Substitutions in a minibinder against a RidA family protein

The binder covers a surface of its target, a RidA family protein, made up of a helix, the loop that follows it, and a second loop near the N-terminus. Arginines stand among small and nonpolar side chains across this patch. All structures and effects described here come from computation, and none has been measured by experiment.

Target sequence: MVSESSNDLIAVRPVGWARPAGLSYGMVGANRRHLSIAGQLGGATGTSAPSSRASFAQEFVRSLENVVAVVESAGGRPADIAALRVYVTSIDDFKAAQPEIAEAWRTLLGRHFPAITMVEVSALFERRARVEIEGTALLRMEG

Starting binder, 70 residues: MTLEELKEKMEDFLVFFNEIHEDGTADVSVFAFFNVGGKKVVERQKFTASFEELEDDEEILKDYVEEANK

Co-folded model of the target and the binder:
Amino acid sequence: MVSESSNDLIAVRPVGWARPAGLSYGMVGANRRHLSIAGQLGGATGTSAPSSRASFAQEFVRSLENVVAVVESAGGRPADIAALRVYVTSIDDFKAAQPEIAEAWRTLLGRHFPAITMVEVSALFERRARVEIEGTALLRMEG
Amino acid sequence: MTLEELKEKMEDFLVFFNEIHEDGTADVSVFAFFNVGGKKVVERQKFTASFEELEDDEEILKDYVEEANK
Repeated sequence: MVSESSNDLIAVRPVGWARPAGLSYGMVGANRRHLSIAGQLGGATGTSAPSSRASFAQEFVRSLENVVAVVESAGGRPADIAALRVYVTSIDDFKAAQPEIAEAWRTLLGRHFPAITMVEVSALFERRARVEIEGTALLRMEG
Repeated sequence: MTLEELKEKMEDFLVFFNEIHEDGTADVSVFAFFNVGGKKVVERQKFTASFEELEDDEEILKDYVEEANK
């Protein structure tokens, strides 16, 4: 018998594929409520432009925090995040920011790695933004 | 530093792929998290490892220690 209140999402890996790092190939959960998460900018709210003084790393972390805030507002946990789609204006900036991002990731998500896509785009709709993160969560049924 | 010392002092670690190669290896960043005198510290080692090594946390940490000792 499986306890749904204690179950995390299950990471899926095709047979013969290498163990992923920094993401899961897919995540599945039974008996869940789907939450769609609009793209979150790295401002004070998910639709606010980032501070002109923010580093790329600070902007990224703020965008991720805003994703978590949306999940928690819906009664979920960071571990309920099933997928993230990350849009950045510079992959090189992301790679340079990895130490600060890794530290924040550990704090916000621990060892939880959703299915993740990261792509470099020429611009985001908010032209001052360097980061936007959208996602999907699969929330536990809470009665 | 030895593997045993790392495992004793380290609170946790995270692994990120930086690049995946056609020969069955990947360049990775491994971040180890420590608490030193009440302060949080993060250390990073970067190295190339085979996918087989990357299946096993102990092998990853052995490579971490080897890189740190260079």

The binder's first strand runs across the site, with Leu14 and Phe16 against the target's Phe113. From its second strand, Phe31 and Phe33 rest on the target helix around Ala102, while its second and third helices meet the target loop around Arg19. Each mutant is made from, and compared with, the best design so far, called the incumbent.

1. D12V/D56E alters the binder's Asp12, a first-strand residue salt-bridged to the target's Arg111, and Asp56, a loop residue that grazes the target's Arg19. With this pair, binding is expected to fall far below the incumbent's, and the mutant is dropped. No reliable pose emerges. Valine cannot pair with arginine, which is a plausible cause, although the two substitutions are not separated.

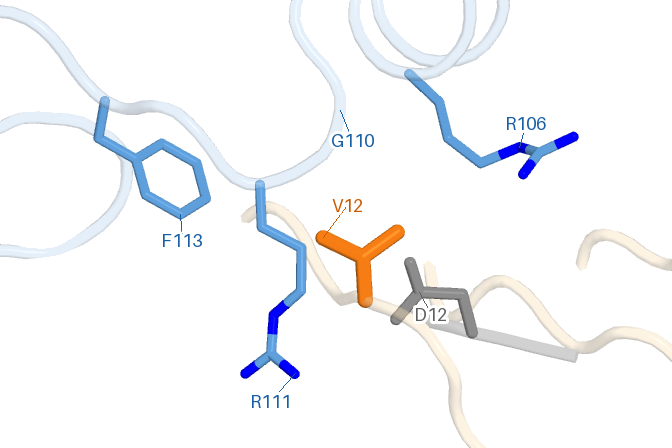
D12V near the target's Arg106, Gly110, Arg111 and Phe113, with the old side chain in gray, the new one in orange and target residues in blue. Here and below, any dashes link polar atoms that lie close in one sampled model; the text counts only contacts that most of the models share.

2. V42L lengthens a third-strand side chain that only brushes the target's Glu103. For this binder, the substitution is predicted to hinder binding severely, and it is not kept. The complex cannot be modelled with confidence, and valine's marginal contact does not explain so large a loss.

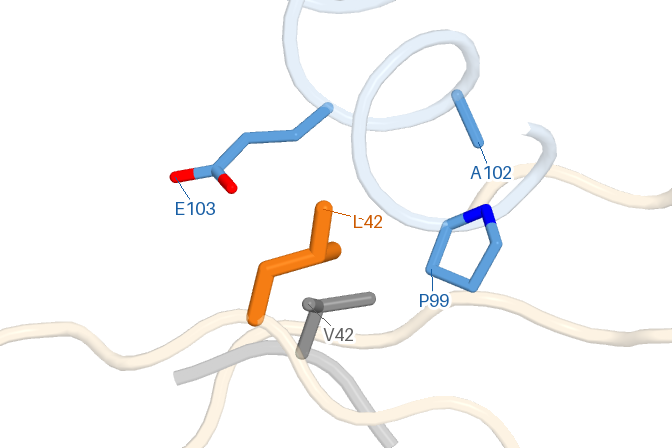
V42L laid onto the earlier design's pose, beside the target's Pro99, Ala102 and Glu103.

3. D57E adds a methylene to the binder's Asp57, which forms a salt bridge from the third helix to the target's Arg19. Its predicted effect is to reduce binding, so the incumbent stands. The mutant's placement is uncertain. Since the charge is conserved, the longer reach may be what suits this version of the binder poorly.

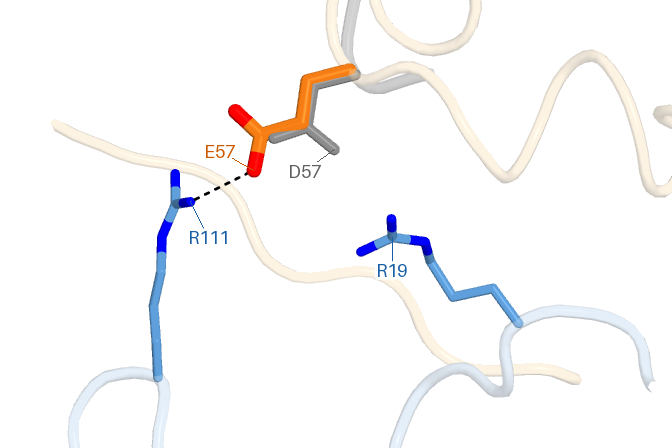
D57E with the target's Arg19 and Arg111.

4. N18H/E55D changes the binder's Asn18, hydrogen-bonded from the first strand to the target's Gln98, and Glu55 in the second helix. Glu55 forms a salt bridge with the target's Arg13, lies against Arg19 and hydrogen-bonds to that residue's backbone. Predicted binding goes down sharply, and the pair is discarded. There is no dependable pose to inspect. Aspartate may be too short to reach Arg13, but the histidine could equally be responsible.

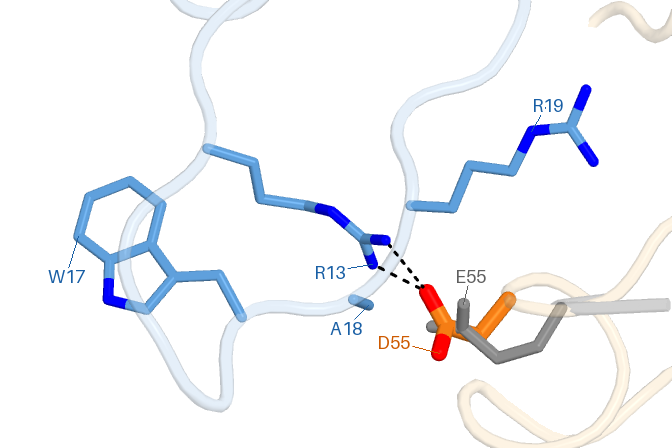
E55D among the target's Arg13, Trp17, Ala18 and Arg19.

5. R44Q removes the charge from a third-strand arginine that rests on the target's Pro99. The mutant is modelled as comparable to the incumbent, which stays. Gln44 only skims Pro99. Elsewhere, the binder's Asp12 gains contact with Arg106, while Asn18 loses its hydrogen bond to Gln98 and Glu55 its packing against Arg19. Either the arginine contributes little or these shifts offset one another.

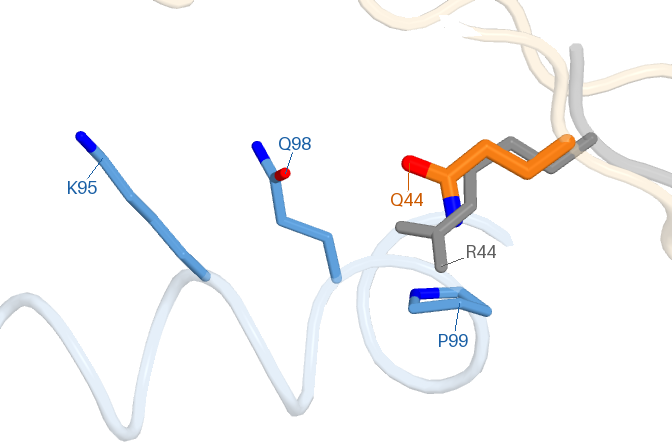
R44Q near the target's Lys95, Gln98 and Pro99.

6. Y64F takes the hydroxyl from a third-helix tyrosine that has no steady contact with the target. Binding is expected to stay level with that of the incumbent, which is retained. Phe64 also stays clear of the target, so the hydroxyl appears dispensable.

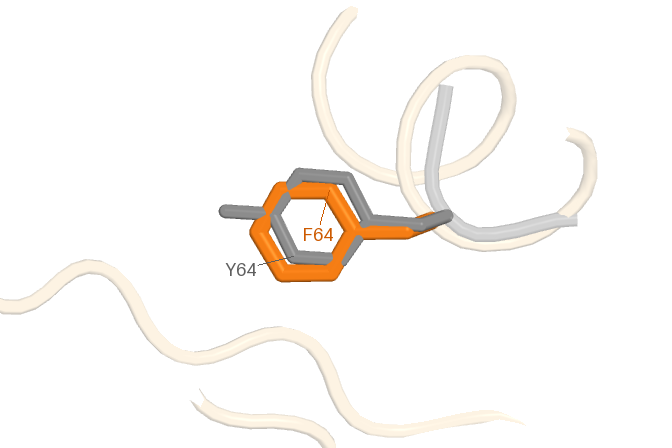
Y64F, with no target residue close enough to be drawn.

7. E55N puts a shorter, neutral amide in place of the binder's glutamate that engages the target's Arg13 and Arg19. The substitution is predicted to hinder binding and is set aside. The model settles on no trustworthy arrangement. Asparagine lacks both the charge and the reach of glutamate, and the salt bridge to Arg13 is the likely casualty.

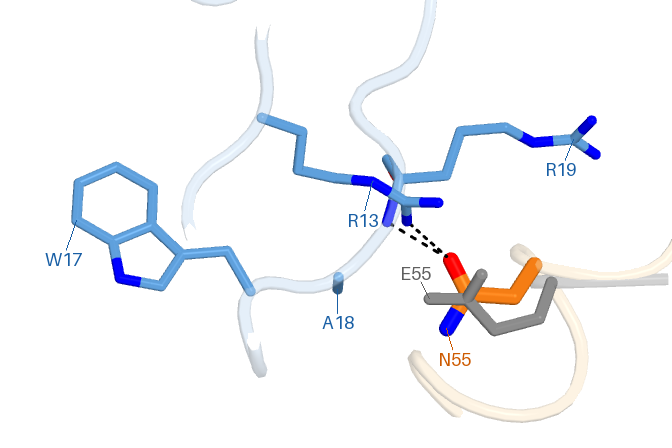
E55N with the target's Arg13, Trp17, Ala18 and Arg19.

8. E11H/F51M replaces the binder's Glu11, salt-bridged from the first strand to the target's Arg106, and Phe51, which lies against the target's Ala18 from the second helix. Together they greatly reduce predicted binding, and neither is kept. The pose is unresolved. Loss of the acid facing Arg106 and loss of the rigid ring are both reasonable explanations, and this mutant cannot distinguish them.

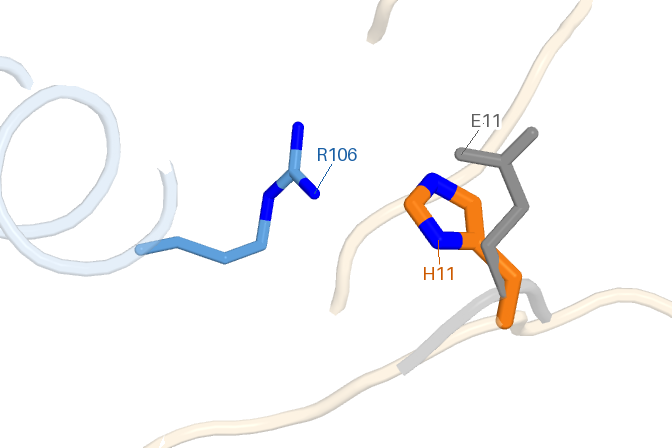
E11H beside the target's Arg106.

9. V42L/D63L introduces leucines at the binder's Val42, at the fringe of the target's Glu103, and Asp63, a third-helix residue with no steady target contact. Predicted binding goes up, and this mutant becomes the incumbent. Leu42 packs against the target's Pro99, a suitable nonpolar partner, while Leu63 remains off the interface. The binder's Ser29 gains a hydrogen bond to Gln98, and the backbone of Glu55 gains one to Arg19. Because V42L alone fared so poorly, the gain appears to require D63L, perhaps through an effect on the binder's own fold. Whether D63L would suffice alone is untested.

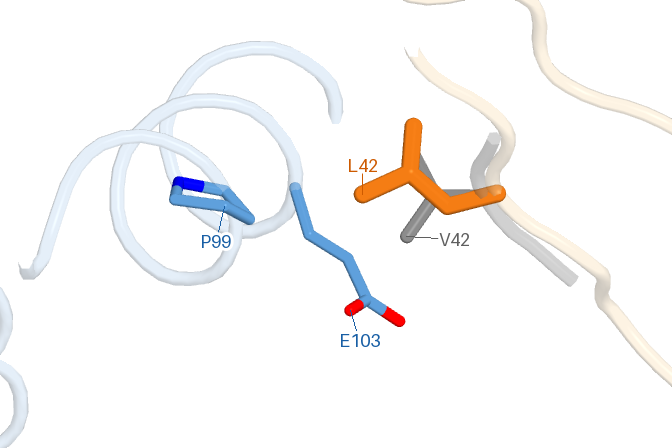
V42L with the target's Pro99 and Glu103.

10. F33I/D57E exchanges the binder's Phe33, which lies on the target's Glu103 and Arg106, for isoleucine, and lengthens Asp57, the partner of the target's Arg19. The mutant is predicted to be a much weaker binder than the incumbent and is abandoned. Its position on the target is poorly defined. Isoleucine probably cannot cover the long side chains of the target helix as a flat ring does, though this pair alone cannot apportion the loss.

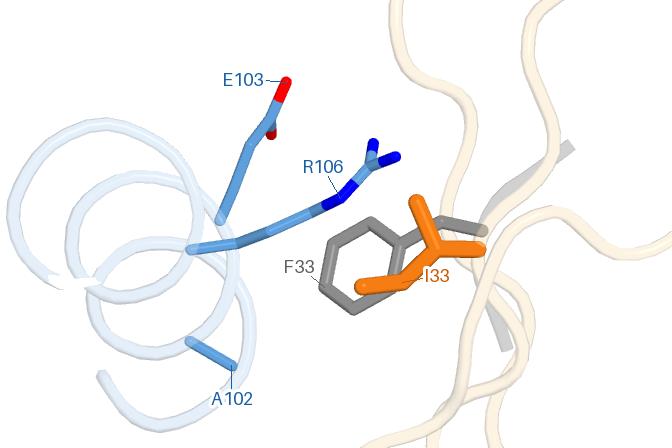
F33I laid onto the earlier design's pose, facing the target's Ala102, Glu103 and Arg106.

11. I60W places an indole in the third helix, where the binder's isoleucine just reaches the target's Arg19. Binding is expected to decrease greatly, and the incumbent is unchanged. No convincing complex is obtained. The fused rings may not fit here, although the slight original contact offers little evidence.

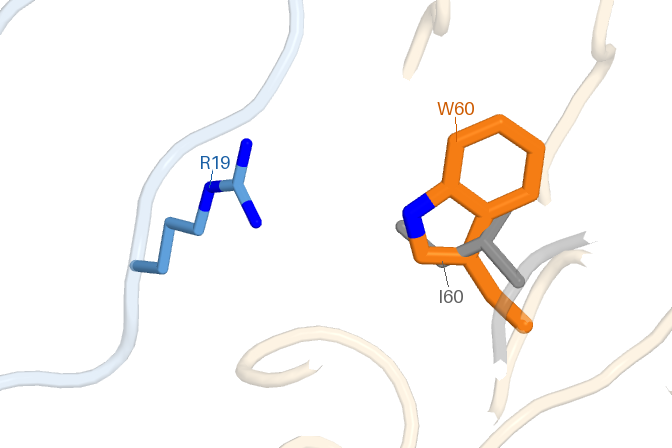
I60W beside the target's Arg19.

12. E55Q keeps the length of the binder's Glu55, which pairs with the target's Arg13 and holds Arg19, but removes its charge. In this binder, the change is predicted to hinder binding markedly and is not adopted. Gln55 preserves the contacts with Arg19 and adds packing on Ala18, yet the salt bridge to Arg13 becomes a neutral hydrogen bond. The binder's Phe16 also leaves the target's Gly22. Taken with E55N, this suggests that the negative charge itself matters.

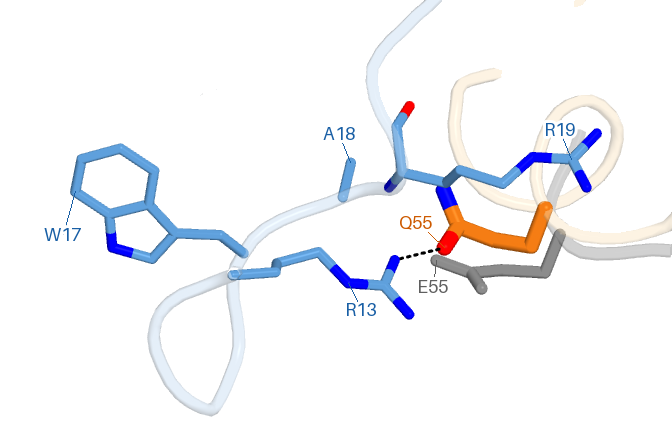
E55Q among the target's Arg13, Trp17, Ala18 and Arg19.

13. F17H/F51W substitutes the binder's Phe17, which sits on the target's Pro20 and Ala21, and Phe51, which covers Ala18. The pair leaves predicted binding essentially as it was and is not carried forward. His17 and Trp51 keep the same partners as the phenylalanines, probably because each still offers a flat ring to these small residues.

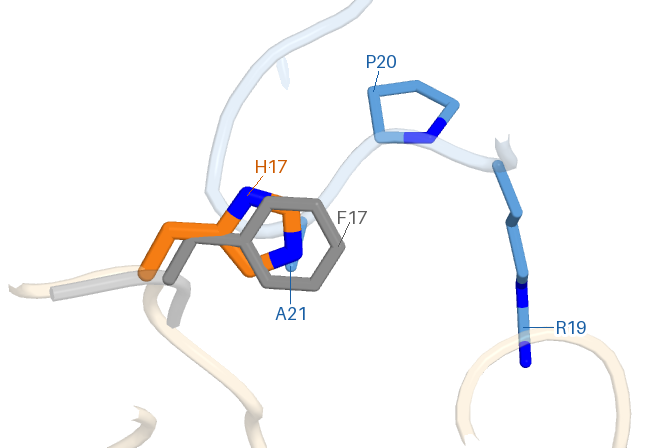
F17H with the target's Arg19, Pro20 and Ala21.

14. D12N converts to an amide the binder's aspartate that lies against the target's Arg111 and forms a salt bridge with it. Predicted binding goes down steeply, so Asp12 is retained. The mutant finds no well-defined pose. Asparagine has nearly the same shape as aspartate, which points to charge as the requirement and agrees with the result for D12V/D56E.

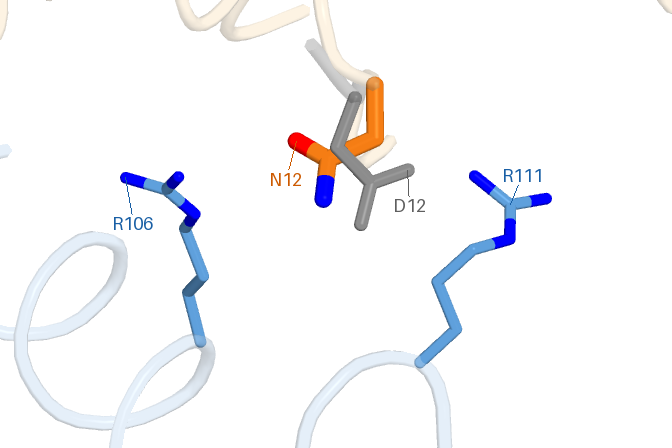
D12N near the target's Arg106 and Arg111.

15. L54Y enlarges a second-helix leucine whose backbone hydrogen-bonds to the target's Arg19. The mutant is modelled as a weaker binder than the incumbent and is passed over. Tyr54 keeps that bond, spreads over the target's Arg19, Pro20 and Ala21, and hydrogen-bonds to the backbone of Pro20. However, the binder's Val15 loses Ala21 and Ser29 loses Gln98. The ring seems to win local contacts at the expense of the fit elsewhere.

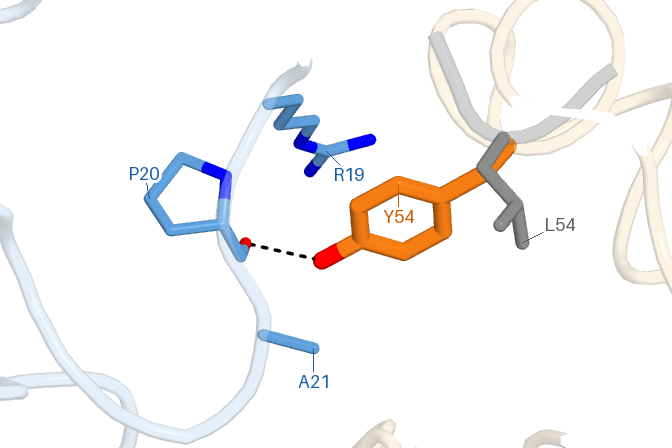
L54Y with the target's Arg19, Pro20 and Ala21.

16. D57E lengthens the binder's aspartate paired with the target's Arg19, this time as a single substitution alongside Leu42 and Leu63. Binding is expected to increase, and the mutant becomes the incumbent. Glu57 forms its salt bridge with Arg111 instead. The binder's Phe16 leaves Gly22 and gains the target's Phe94, Gln98 and Ile101, while Val15 loses its backbone hydrogen bond to Gly22 and Phe17 loses Ala21. The longer acid apparently supports a shifted pose that gives Phe16 a more hydrophobic seat. Its opposite effect in the starting design shows a dependence on background, and the present result implicates F33I in the loss seen with F33I/D57E.

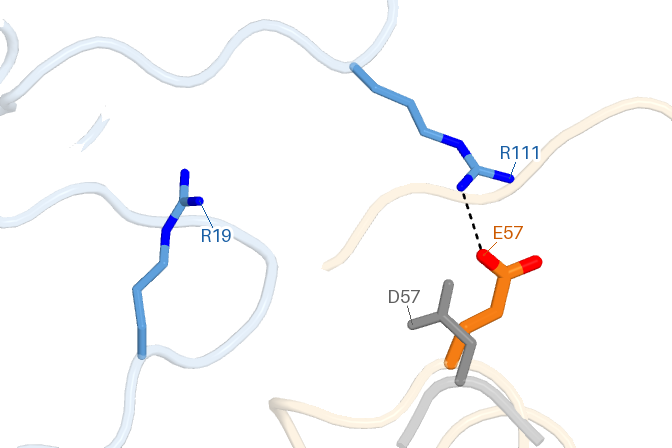
D57E with the target's Arg19 and Arg111.

17. I20F introduces a ring at a first-strand position where isoleucine makes no lasting target contact. The substitution is predicted to help binding and is carried into a new incumbent. Phe20 packs against the target's Leu23, although the binder's Asp12 gives up its packing on Arg111. The longer side chain probably reaches a nonpolar surface that isoleucine left uncovered.

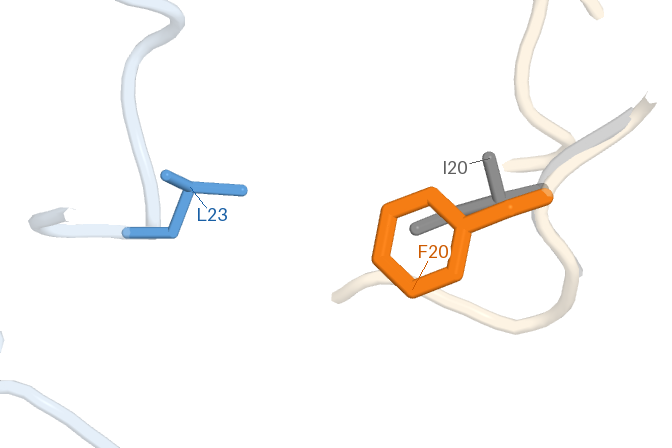
I20F beside the target's Leu23.

18. I60Y replaces the third-helix isoleucine, which now lightly touches the target's Ala21. Predicted binding is left about where it was, and the incumbent remains. Tyr60 packs against Ala21 without evident benefit. The contrast with I60W may reflect either the smaller ring or the altered background.

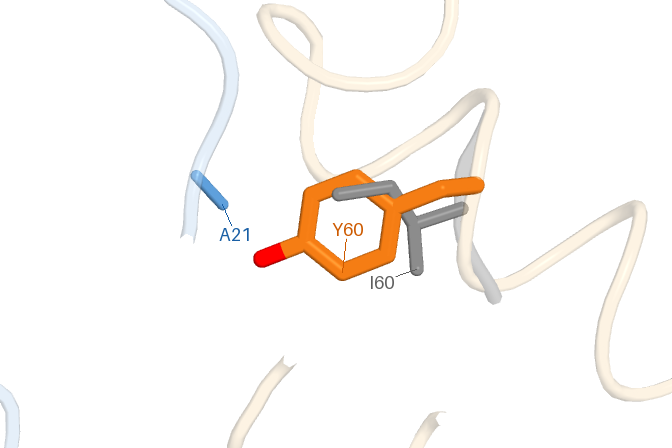
I60Y beside the target's Ala21.

The best design overall is that of mutant 17, which carries I20F/V42L/D57E/D63L. It is predicted to bind far better than the starting design, and its interface is modelled with confidence.

Final binder: MTLEELKEKMEDFLVFFNEFHEDGTADVSVFAFFNVGGKKVLERQKFTASFEELEDEEEILKLYVEEANK

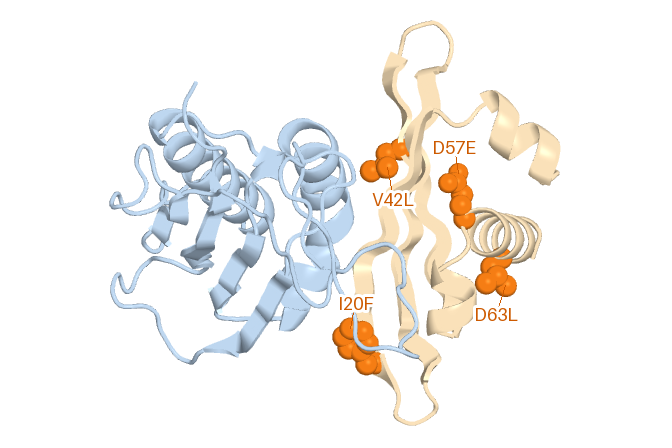
The whole final complex, with the target in pale blue, the binder in pale orange and the side chains that differ from the start as orange spheres.

The predictions favor a binder with a nonpolar center and acids positioned for the target's arginines. The binder's Leu14 and Phe16 cover the target's Trp105 and Phe113, with Phe16 extending to Phe94 and Ile101. Phe31, Phe33 and Leu42 cover the target helix from Gln98 to Arg106, and Asn18 and Ser29 offer hydrogen bonds to Gln98. Several of these positions were never varied, so their roles rest on modelled contacts alone. On the target loop, Pro20 and Leu23 suit aromatic side chains, supplied from binder positions 17, 20 and 51.

Among the acids, the evidence is clearest for Asp12, facing the target's Arg106 and Arg111, and Glu55, facing Arg13. Glu11 also pairs with Arg106. Glu57 is favored as a partner for Arg111 in the background containing Leu42 and Leu63, and those leucines are best kept together. The predictions disfavor neutral residues at binder positions 12 and 55, even closely similar amides, as well as isoleucine at 33, tyrosine at 54 and tryptophan at 60. An added contact appears worthwhile only when the rest of the interface can accommodate it.